Scientist: The target is the bacterial putative regulatory protein LFE_0963: MSSRTQAFVNIGLGNVVAMGHIISIVGVNSAPVRRMREAAQEKNLLIDASEGRRTRSVIIMDSGHIILSALQPETLGNRMNGREEDSDAGDSE

The starting antibody Fv, numbered sequentially along each chain, is: VH: QVQLVQSGAEVKKPGSSVKVSCKASGGSSSFYIISWVRQAPGQGLEYLGWIVLYYGYAKYNEKFKGRVTITADKSTSTAYMELSSLRSEDTAVYYCARDYPLIISGDFSLPYWGQGTMVTVSS VL: DVVMTQSPLSLPVTLGQPASISCRSSQSLVDSDGDNDLYWFQQRPGQSPRRLIYKASNRDSGVPDRFSGSGSGTDFTLKISRVEAEDVGVYYCMQGYETIATFGQGTKLEIK

Modelled complex:
Amino acid sequence: MSSRTQAFVNIGLGNVVAMGHIISIVGVNSAPVRRMREAAQEKNLLIDASEGRRTRSVIIMDSGHIILSALQPETLGNRMNGREEDSDAGDSE
Amino acid sequence: QVQLVQSGAEVKKPGSSVKVSCKASGGSSSFYIISWVRQAPGQGLEYLGWIVLYYGYAKYNEKFKGRVTITADKSTSTAYMELSSLRSEDTAVYYCARDYPLIISGDFSLPYWGQGTMVTVSS
Amino acid sequence: DVVMTQSPLSLPVTLGQPASISCRSSQSLVDSDGDNDLYWFQQRPGQSPRRLIYKASNRDSGVPDRFSGSGSGTDFTLKISRVEAEDVGVYYCMQGYETIATFGQGTKLEIK
């Protein structure tokens, strides 16, 4: 069980996820990622947090949920590493 | 470090079934994706289908739909491919191959292959 | 179904000379990131396939720089600038655009 000063990361559009449960953040278009998304969708474990905007990241959770974000993987990584301020106001691409 | 170790060669009669195993070692993630590919003697490669170990969700090449079943045991990092109603033209080496959707590693689409399992179907 | 067509199917080459293998897909392999989902594999006699090139033009680790991939959309090429004896084997292109992959027929490279 880890103790962190930032337990959640903003994944865009006012949505947050628990950082300690993220396995990886990947791009959207490789065949392995598309296979993973298809499998999660079939199991009702796909969460679309891009809210109609272009999906830029696929967030793989240790629960088996796959979360889609409009933020680029680098942006999410920087937020998790404390290099960018988190924002609840409508994040841009 | 990733190794895929397959079960041994099999000789089968027409109309029977075969089940080949593929154990992944050297990694610990249950999010492995295992693909199955076969190669008849002197022929090219033919893709059978894939499974995501964590979900147990598989998808198949339509050519084999109804005859191929791909399953997994995520606790042992092992995938299985079963082919039923065997015919002589199913004689082939059956390979498993693995990838993982990790952008930064460059490990896209089938970088790691097992040693192959020869399945011979003869009367 | 994406059909992958290779040419030539048999490629005898003199040692030290270049070799070129063509692969054509029945539809564009450009994904929404702009990447070409085309892969090249080498199969030496008696061995499992080995990936050489990913995303049309990127060499895998440990692949000699005499191997190069190029092309976009539907037309792709694998080149070997100077063929060596160890390059004998069968070369396959594969599309990774759909979640069910398909391979070309293979090109058998031989030293003449």
């Amino acid at each position: 069980m880890s103790s962190r000063t930032q337990a959640f990361v903003n994944i865009g559009l006012g949505n947050v996820v628990a950082m300690g449960h993220i396995i990886s953040i990947v791009g959207v278009n490789s065949a392995p990622v598309r296979r993973m998304r298809e499998a999660a969708q079939e199991k009702n474990l796909l969460i679309d947090a891009s809210e109609g905007r272009r999906t830029r990241s696929v967030i793989i959770m240790d629960s088996g949920h796959i979360i889609l974000s409009a933020l680029q993987p680098e942006t999410l990584g920087n937020r998790m590493n404390g290099r960018e301020e988190d924002s609840d106001a409508g994040d841009s691409e | 470090q990733v190794q895929l170790v397959q079960s041994g060669a099999e000789v089968k009669k027409p109309g029977s079934s075969v089940k080949v195993s593929c154990k992944a070692s050297g990694g610990s993630s249950s999010f492995y994706i295992i693909s199955w590919v076969r190669q008849a003697p002197g022929q090219g490669l033919e893709y059978l289908g894939w499974i995501v170990l964590y979900y147990g969700y598989a998808k198949y090449n339509e050519k084999f739909k109804g005859r191929v079943t791909i399953t997994a045991d995520k606790s042992t990092s092992t995938a299985y491919m079963e082919l039923s109603s065997l015919r002589s033209e199913d004689t082939a080496v059956y390979y498993c191959a693995r990838d993982y959707p990790l952008i930064i590693s460059g490990d896209f689409s089938l970088p790691y292959w097992g040693q192959g399992t020869m399945v011979t179907v003869s009367s | 179904d994406v059909v992958m067509t290779q040419s030539p199917l048999s490629l005898p080459v003199t040692l030290g000379q270049p070799a070129s293998i063509s692969c054509r897909s029945s539809q564009s392999l450009v994904d929404s990131d702009g990447d070409n989902d085309l892969y090249w594999f080498q199969q030496r006699p008696g061995q499992s396939p080995r990936r050489l090139i990913y995303k049309a033009s990127n060499r895998d680790s440990g692949v000699p720089d005499r191997f190069s991939g190029s092309g976009s959309g539907t037309d792709f090429t694998l080149k070997i600038s100077r063929v060596e004896a160890e390059d004998v084997g069968v070369y396959y292109c594969m599309q990774g655009y759909e979640t069910i992959a398909t391979f070309g027929q293979g090109t058998k490279l031989e030293i003449k």

Colleague: All structures and binding effects here are computed predictions, with no assay behind them.

Scientist: Take H:G56→L + H:Y100→D, where H: and L: mark the binder's heavy and light chains and target residues have no prefix. H:G56 has no steady target contact, and H:Y100 only grazes P32. Is this mutant predicted to be a stronger binder?

Colleague: Yes, stronger in the prediction, so it becomes the parent sequence. H:L56 brushes K43 and H:D100 still grazes P32. Such faint contacts don't explain the gain, and neither mutation can be credited alone.

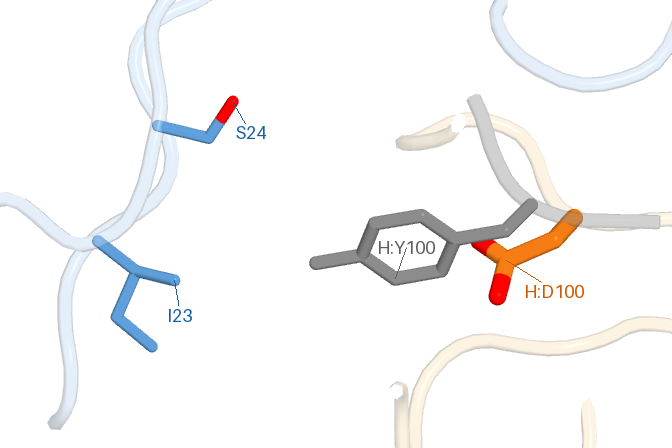
H:Y100→D is shown with target I23 and S24, the old side chain in gray, the new in orange and target residues in blue. These views use one predicted model apiece and draw its polar contacts as dashes; the text counts only contacts that most of the models share.

Scientist: H:F31 lies against I23, M36 and I60, while H:Y57 hydrogen-bonds to E38 and touches A39 and E42. What is the expected affinity change for H:F31→Y + H:Y57→H?

Colleague: A decrease, so the parent sequence stays. Both new residues keep those contacts, leaving the cause unclear. One possibility is that the hydroxyl of H:Y31 suits its hydrophobic surroundings poorly.

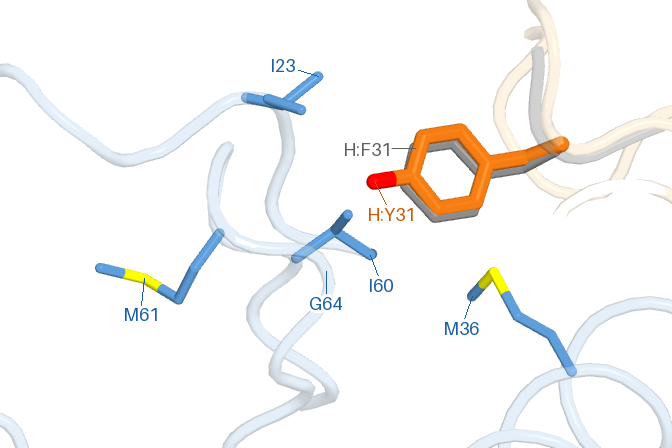
H:F31→Y is shown with target I23, M36, I60, M61 and G64.

Scientist: H:F108, in CDR-H3, rests on S30 and P32. Does the modelled antibody bind better with H:F108→N?

Colleague: Yes, it is predicted to bind better, and the mutation is carried forward. Asparagine only skims those residues, so added contact isn't the reason. A small polar side chain may suit this edge of the site better than a bulky ring.

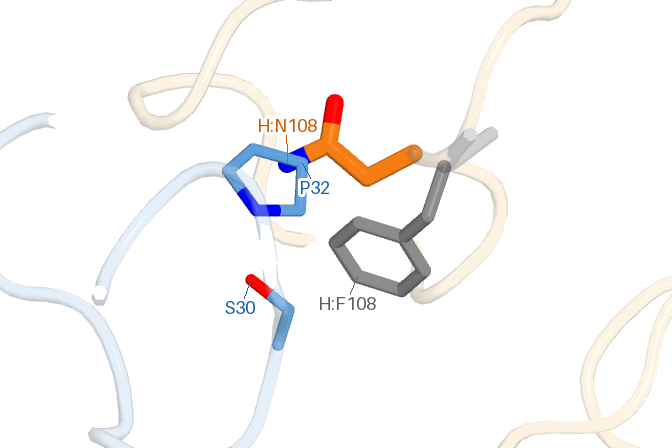
H:F108→N is shown with target S30 and P32.

Scientist: Its neighbour H:S109 just reaches P32. What does H:S109→A do to predicted affinity?

Colleague: It leaves it about the same, and serine stays. Alanine makes no steady target contact, which suggests the serine hydroxyl contributes little.

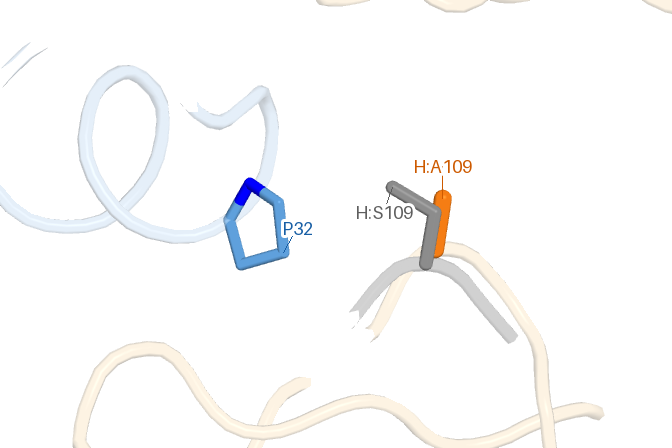
H:S109→A is shown with target P32.

Scientist: H:D99 touches P32 and forms a salt bridge with R35, while L:E98 grazes A31, R34 and R35. Does H:D99→T + L:E98→I make a weaker binder?

Colleague: Yes, a far weaker one by prediction, and it is dropped. H:T99 keeps P32 but loses the bridge, and L:I98 makes the same faint contacts as before. Removing two negative charges near the target's arginines probably hurts, though their shares can't be separated.

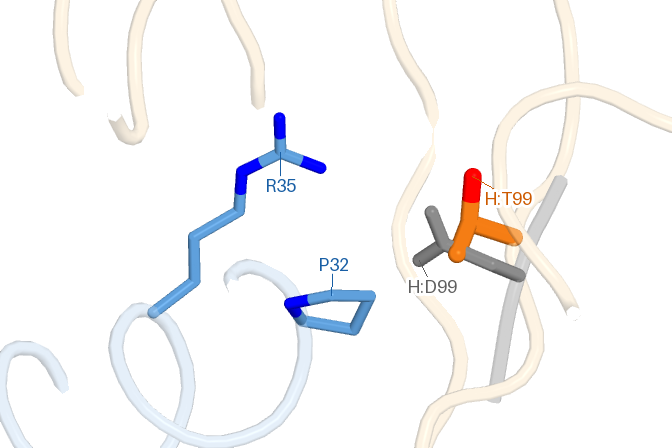
H:D99→T is shown with target P32 and R35.

Scientist: In CDR-H2, H:Y54 leans on G64, and H:Y57 contacts E38, A39 and E42. Is H:Y54→K + H:Y57→F a stronger binder?

Colleague: No, it is predicted to bind about as well, so the parent sequence stands. H:K54 only brushes D62 and G64, and H:F57 trades E38 for contact with K43. L:T99 picks up a hydrogen bond to E38, and both tyrosines appear replaceable.

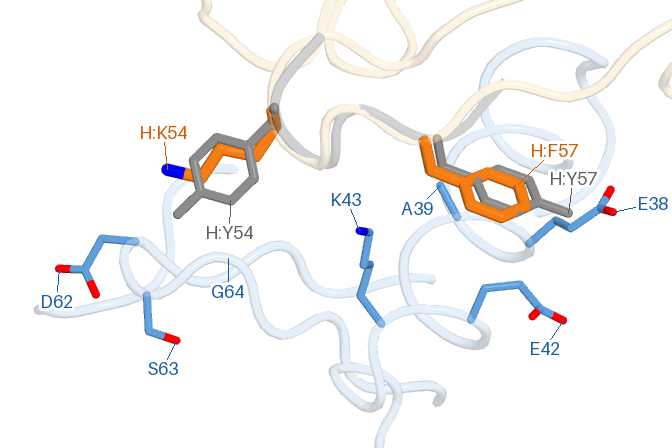
H:Y54→K + H:Y57→F is shown with target E38, A39, E42, K43 and D62 to G64.

Scientist: H:F31 covers I23, M36, I60 and G64, and H:P101 sits against P32, V33 and M36. What affinity change is expected for H:F31→K + H:P101→F?

Colleague: A large decrease, and neither is kept. H:K31 retains only a trace of contact with I23, while H:F101 gains I60 and loses V33. A charge probably fits this hydrophobic patch badly, and replacing proline may also reshape CDR-H3.

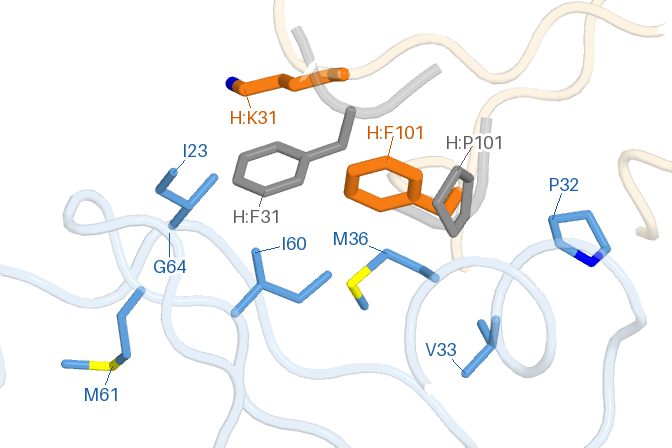
H:F31→K + H:P101→F is shown with target residues including I23, P32, V33, M36 and I60.

Scientist: H:Y55 nestles among A39, A40, K43 and L45 and hydrogen-bonds to the G64 backbone. L:T99 lies along R34 and R35, its backbone bonding to R35. Is binding better with H:Y55→W + L:T99→V?

Colleague: No, the prediction is far worse, so both are discarded. The new residues keep those contacts, and tryptophan adds M36 and I66. However, H:F31 loses M36, H:W50 loses E38 and H:V52 loses R35. The larger ring may displace its neighbours, although the valine could also contribute.

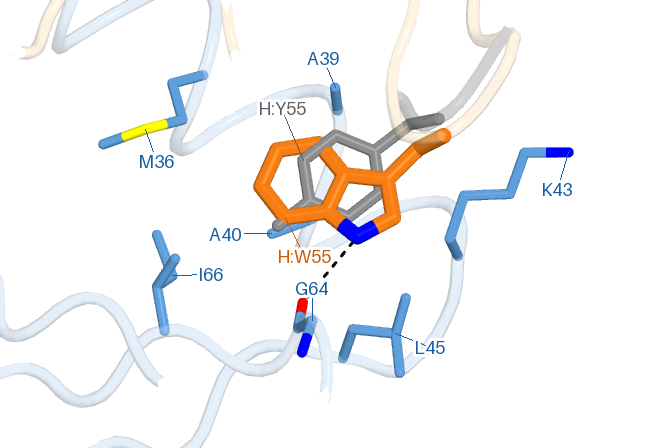
H:Y55→W is shown with target M36, A39, A40, K43, L45, G64 and I66.

Scientist: H:Y57 still hydrogen-bonds to E38 and touches A39 and E42. What does H:Y57→F alone do to affinity?

Colleague: It leaves computed affinity essentially unchanged, and tyrosine stays. Phenylalanine keeps A39 and E42 but lets go of E38, so that hydrogen bond looks dispensable.

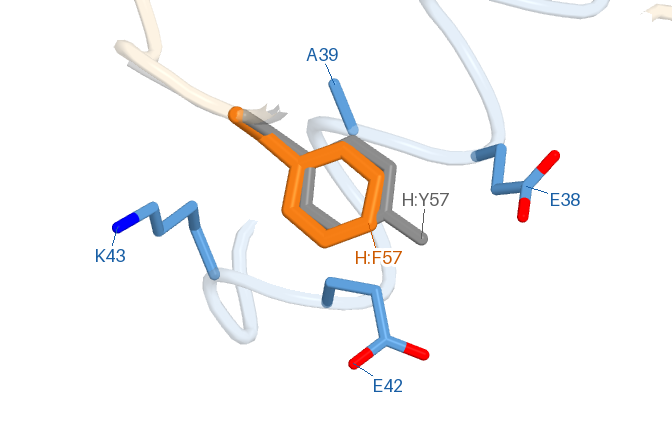
H:Y57→F is shown with target E38, A39, E42 and K43.

Scientist: Back to H:D99, which touches P32 and pairs with R35, and L:E98, which skims A31, R34 and R35. Would H:D99→Y + L:E98→I weaken binding?

Colleague: Yes, predicted binding is much weaker, and the parent sequence stays. Tyrosine touches P32 without bridging to R35, and isoleucine has no steady contact. Lost charge pairing is again plausible, but both mutants lacking the bridge also carry L:E98→I, so the cause isn't isolated.

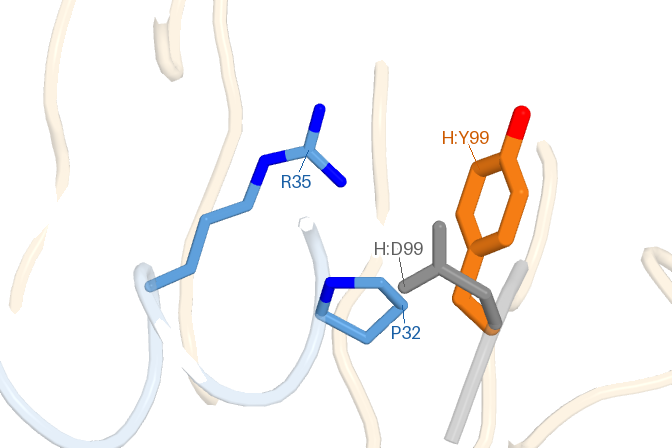
H:D99→Y is shown with target P32 and R35.

Scientist: H:L102, in CDR-H3, presses against S24, M36 and I60. Is the H:L102→P mutant a stronger binder?

Colleague: No, it is modelled as weaker and set aside. Proline touches V33 instead, while H:P101 loses P32 and V33, and H:F31 loses I23. That spreading disruption suggests proline's constrained backbone bends the loop out of place.

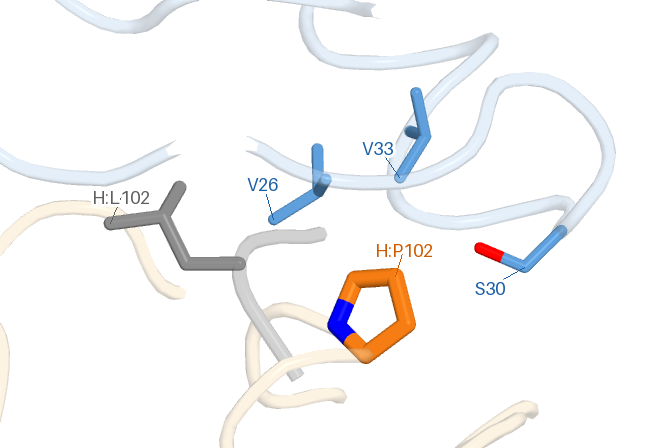
H:L102→P is shown with target V26, S30 and V33, the old binder overlaid on the new pose.

Scientist: H:Y55 spans A39, A40, K43, L45 and G64, and the L:Y97 backbone hydrogen-bonds to R34. What is the expected affinity change for H:Y55→P + L:Y97→H?

Colleague: A decrease, so neither is adopted. Proline loses A40 and the G64 hydrogen bond, and nearby H:Y57 loses E38. L:H97 only grazes R34. Loosening either anchor could account for the result.

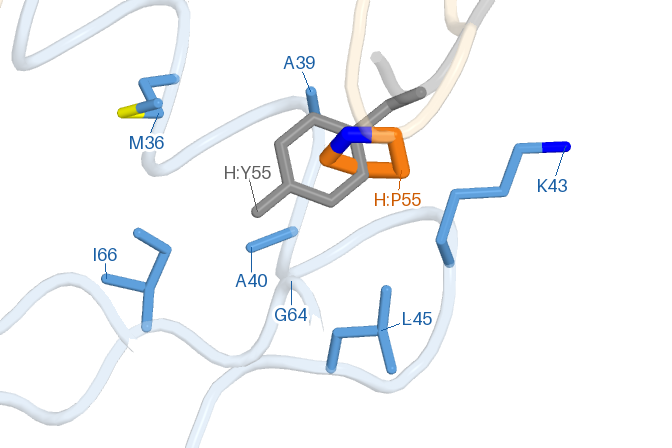
H:Y55→P is shown with target M36, A39, A40, K43, L45, G64 and I66.

Scientist: H:V52 rests against R35 and A39, and H:D99 touches P32 and bridges to R35. Does the antibody bind better with H:V52→A + H:D99→E?

Colleague: Yes, better by prediction, and this becomes the parent sequence. H:A52 just reaches A39, H:E99 keeps P32 and the bridge, and L:K55 gains a hydrogen bond to the N29 backbone. The longer acid may meet R35 more comfortably, or alanine may relieve crowding.

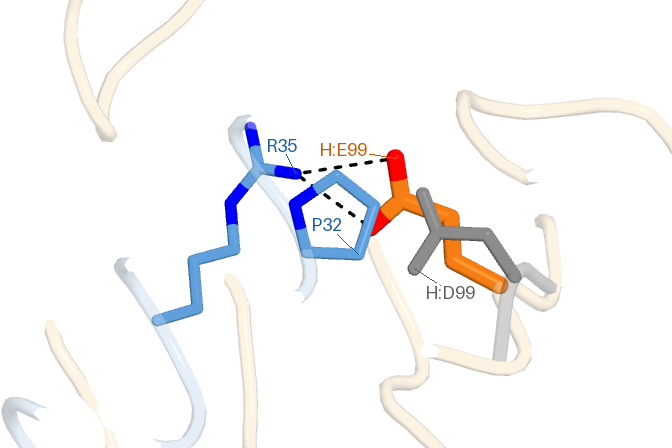
H:D99→E is shown with target P32 and R35.

Scientist: H:Y54 now touches G64 and hydrogen-bonds to the S63 backbone, while H:I103 has no steady contact. What does H:Y54→R + H:I103→V do to affinity?

Colleague: Predicted affinity hardly moves, so the parent sequence stands. Arginine bonds to the D62 backbone instead, and valine stays off the target. Exchanging one backbone partner for another may be an even trade.

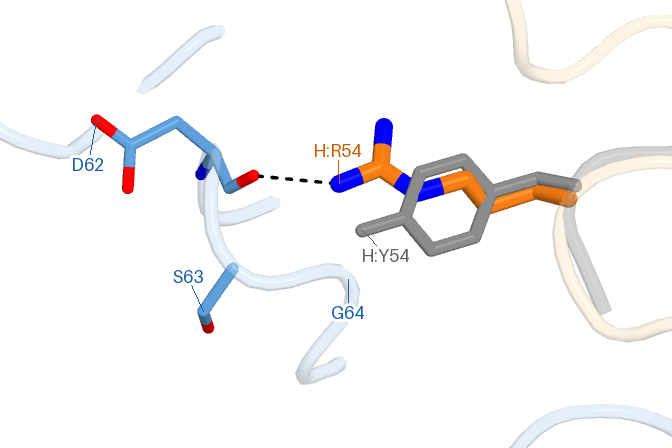
H:Y54→R is shown with target D62, S63 and G64.

Scientist: H:I104 brushes I25 and V26, and H:S105 makes no lasting contact. Does H:I104→P + H:S105→G make a weaker binder?

Colleague: Not weaker, just equivalent in the prediction, and it isn't carried forward. Neither new residue holds a target contact, so this stretch of CDR-H3 probably contributes little directly.

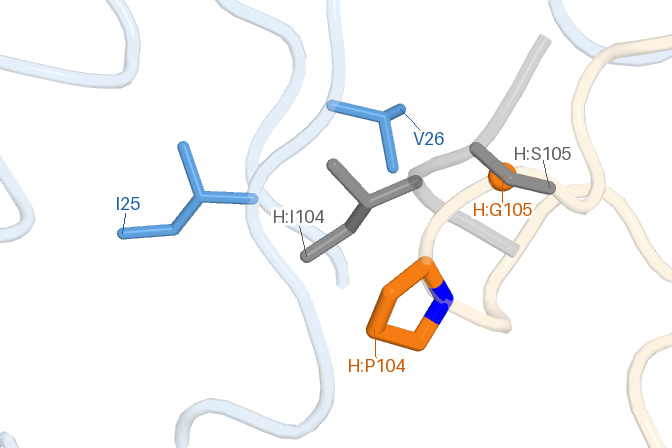
H:I104→P + H:S105→G is shown with target I25 and V26.

Scientist: H:K59 forms a salt bridge with E38. H:L102 contacts S24, M36 and I60, its backbone now hydrogen-bonding to S24. Is H:K59→H + H:L102→Q a stronger binder?

Colleague: No, it is expected to bind about as well, so the parent sequence stays. Histidine hydrogen-bonds to E38, glutamine keeps only the backbone bond to S24, and L:D37 loses its bridge to R34. Set beside the proline mutant, this suggests backbone shape matters more at H:102 than the leucine side chain.

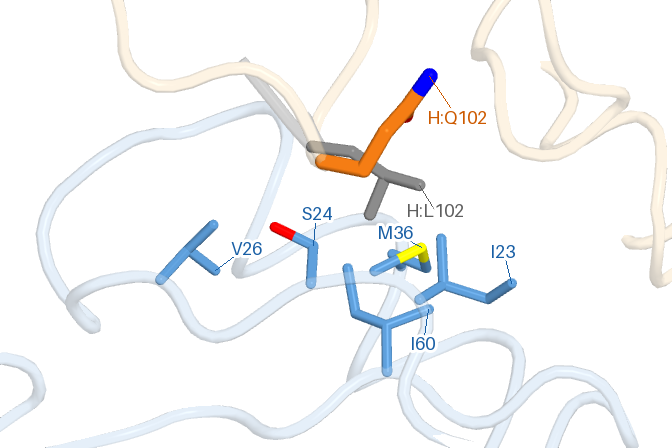
H:L102→Q is shown with target I23, S24, V26, M36 and I60.

Scientist: Which design comes out best overall?

Colleague: The one carrying H:V52→A + H:G56→L + H:D99→E + H:Y100→D + H:F108→N. It is predicted to bind far better than the start, with a confidently modelled interface. Its sequence is: VH: QVQLVQSGAEVKKPGSSVKVSCKASGGSSSFYIISWVRQAPGQGLEYLGWIALYYLYAKYNEKFKGRVTITADKSTSTAYMELSSLRSEDTAVYYCAREDPLIISGDNSLPYWGQGTMVTVSS VL: DVVMTQSPLSLPVTLGQPASISCRSSQSLVDSDGDNDLYWFQQRPGQSPRRLIYKASNRDSGVPDRFSGSGSGTDFTLKISRVEAEDVGVYYCMQGYETIATFGQGTKLEIK

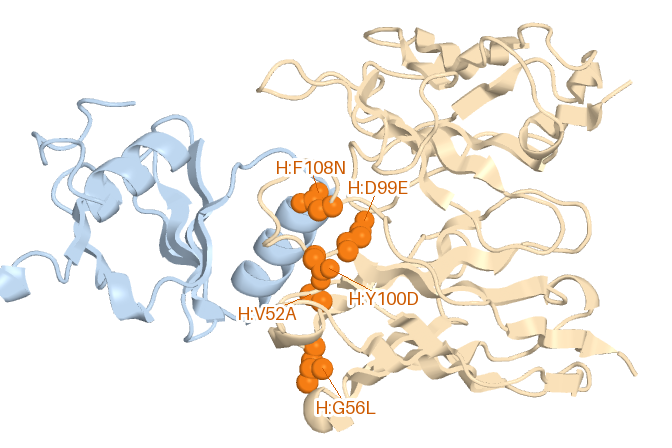
The final complex is shown with the target in pale blue, the binder in pale orange and side chains differing from the start as orange spheres.

Scientist: What does this target want from a binder?

Colleague: The predictions favor an acid at H:99 facing R35, with glutamate alongside a small H:A52 in the best design. They favor hydrophobic H:F31 and H:P101 over the patch around M36, and tyrosine at H:55 reaching from the helix to the G64 backbone. H:W50 lies against R35 and E38, while the light chain offers polar groups to N29, R34 and R54. Most of these preferences rest on paired mutations or on contacts alone, but asparagine beats phenylalanine at H:108 on its own.

There is room for variation at H:54, H:59, H:103 to H:105 and H:109, and H:57 accepts phenylalanine. The predictions argue against stripping the acids near R34 and R35, putting charge into the hydrophobic patch, enlarging or removing the H:Y55 ring, and placing proline at H:102.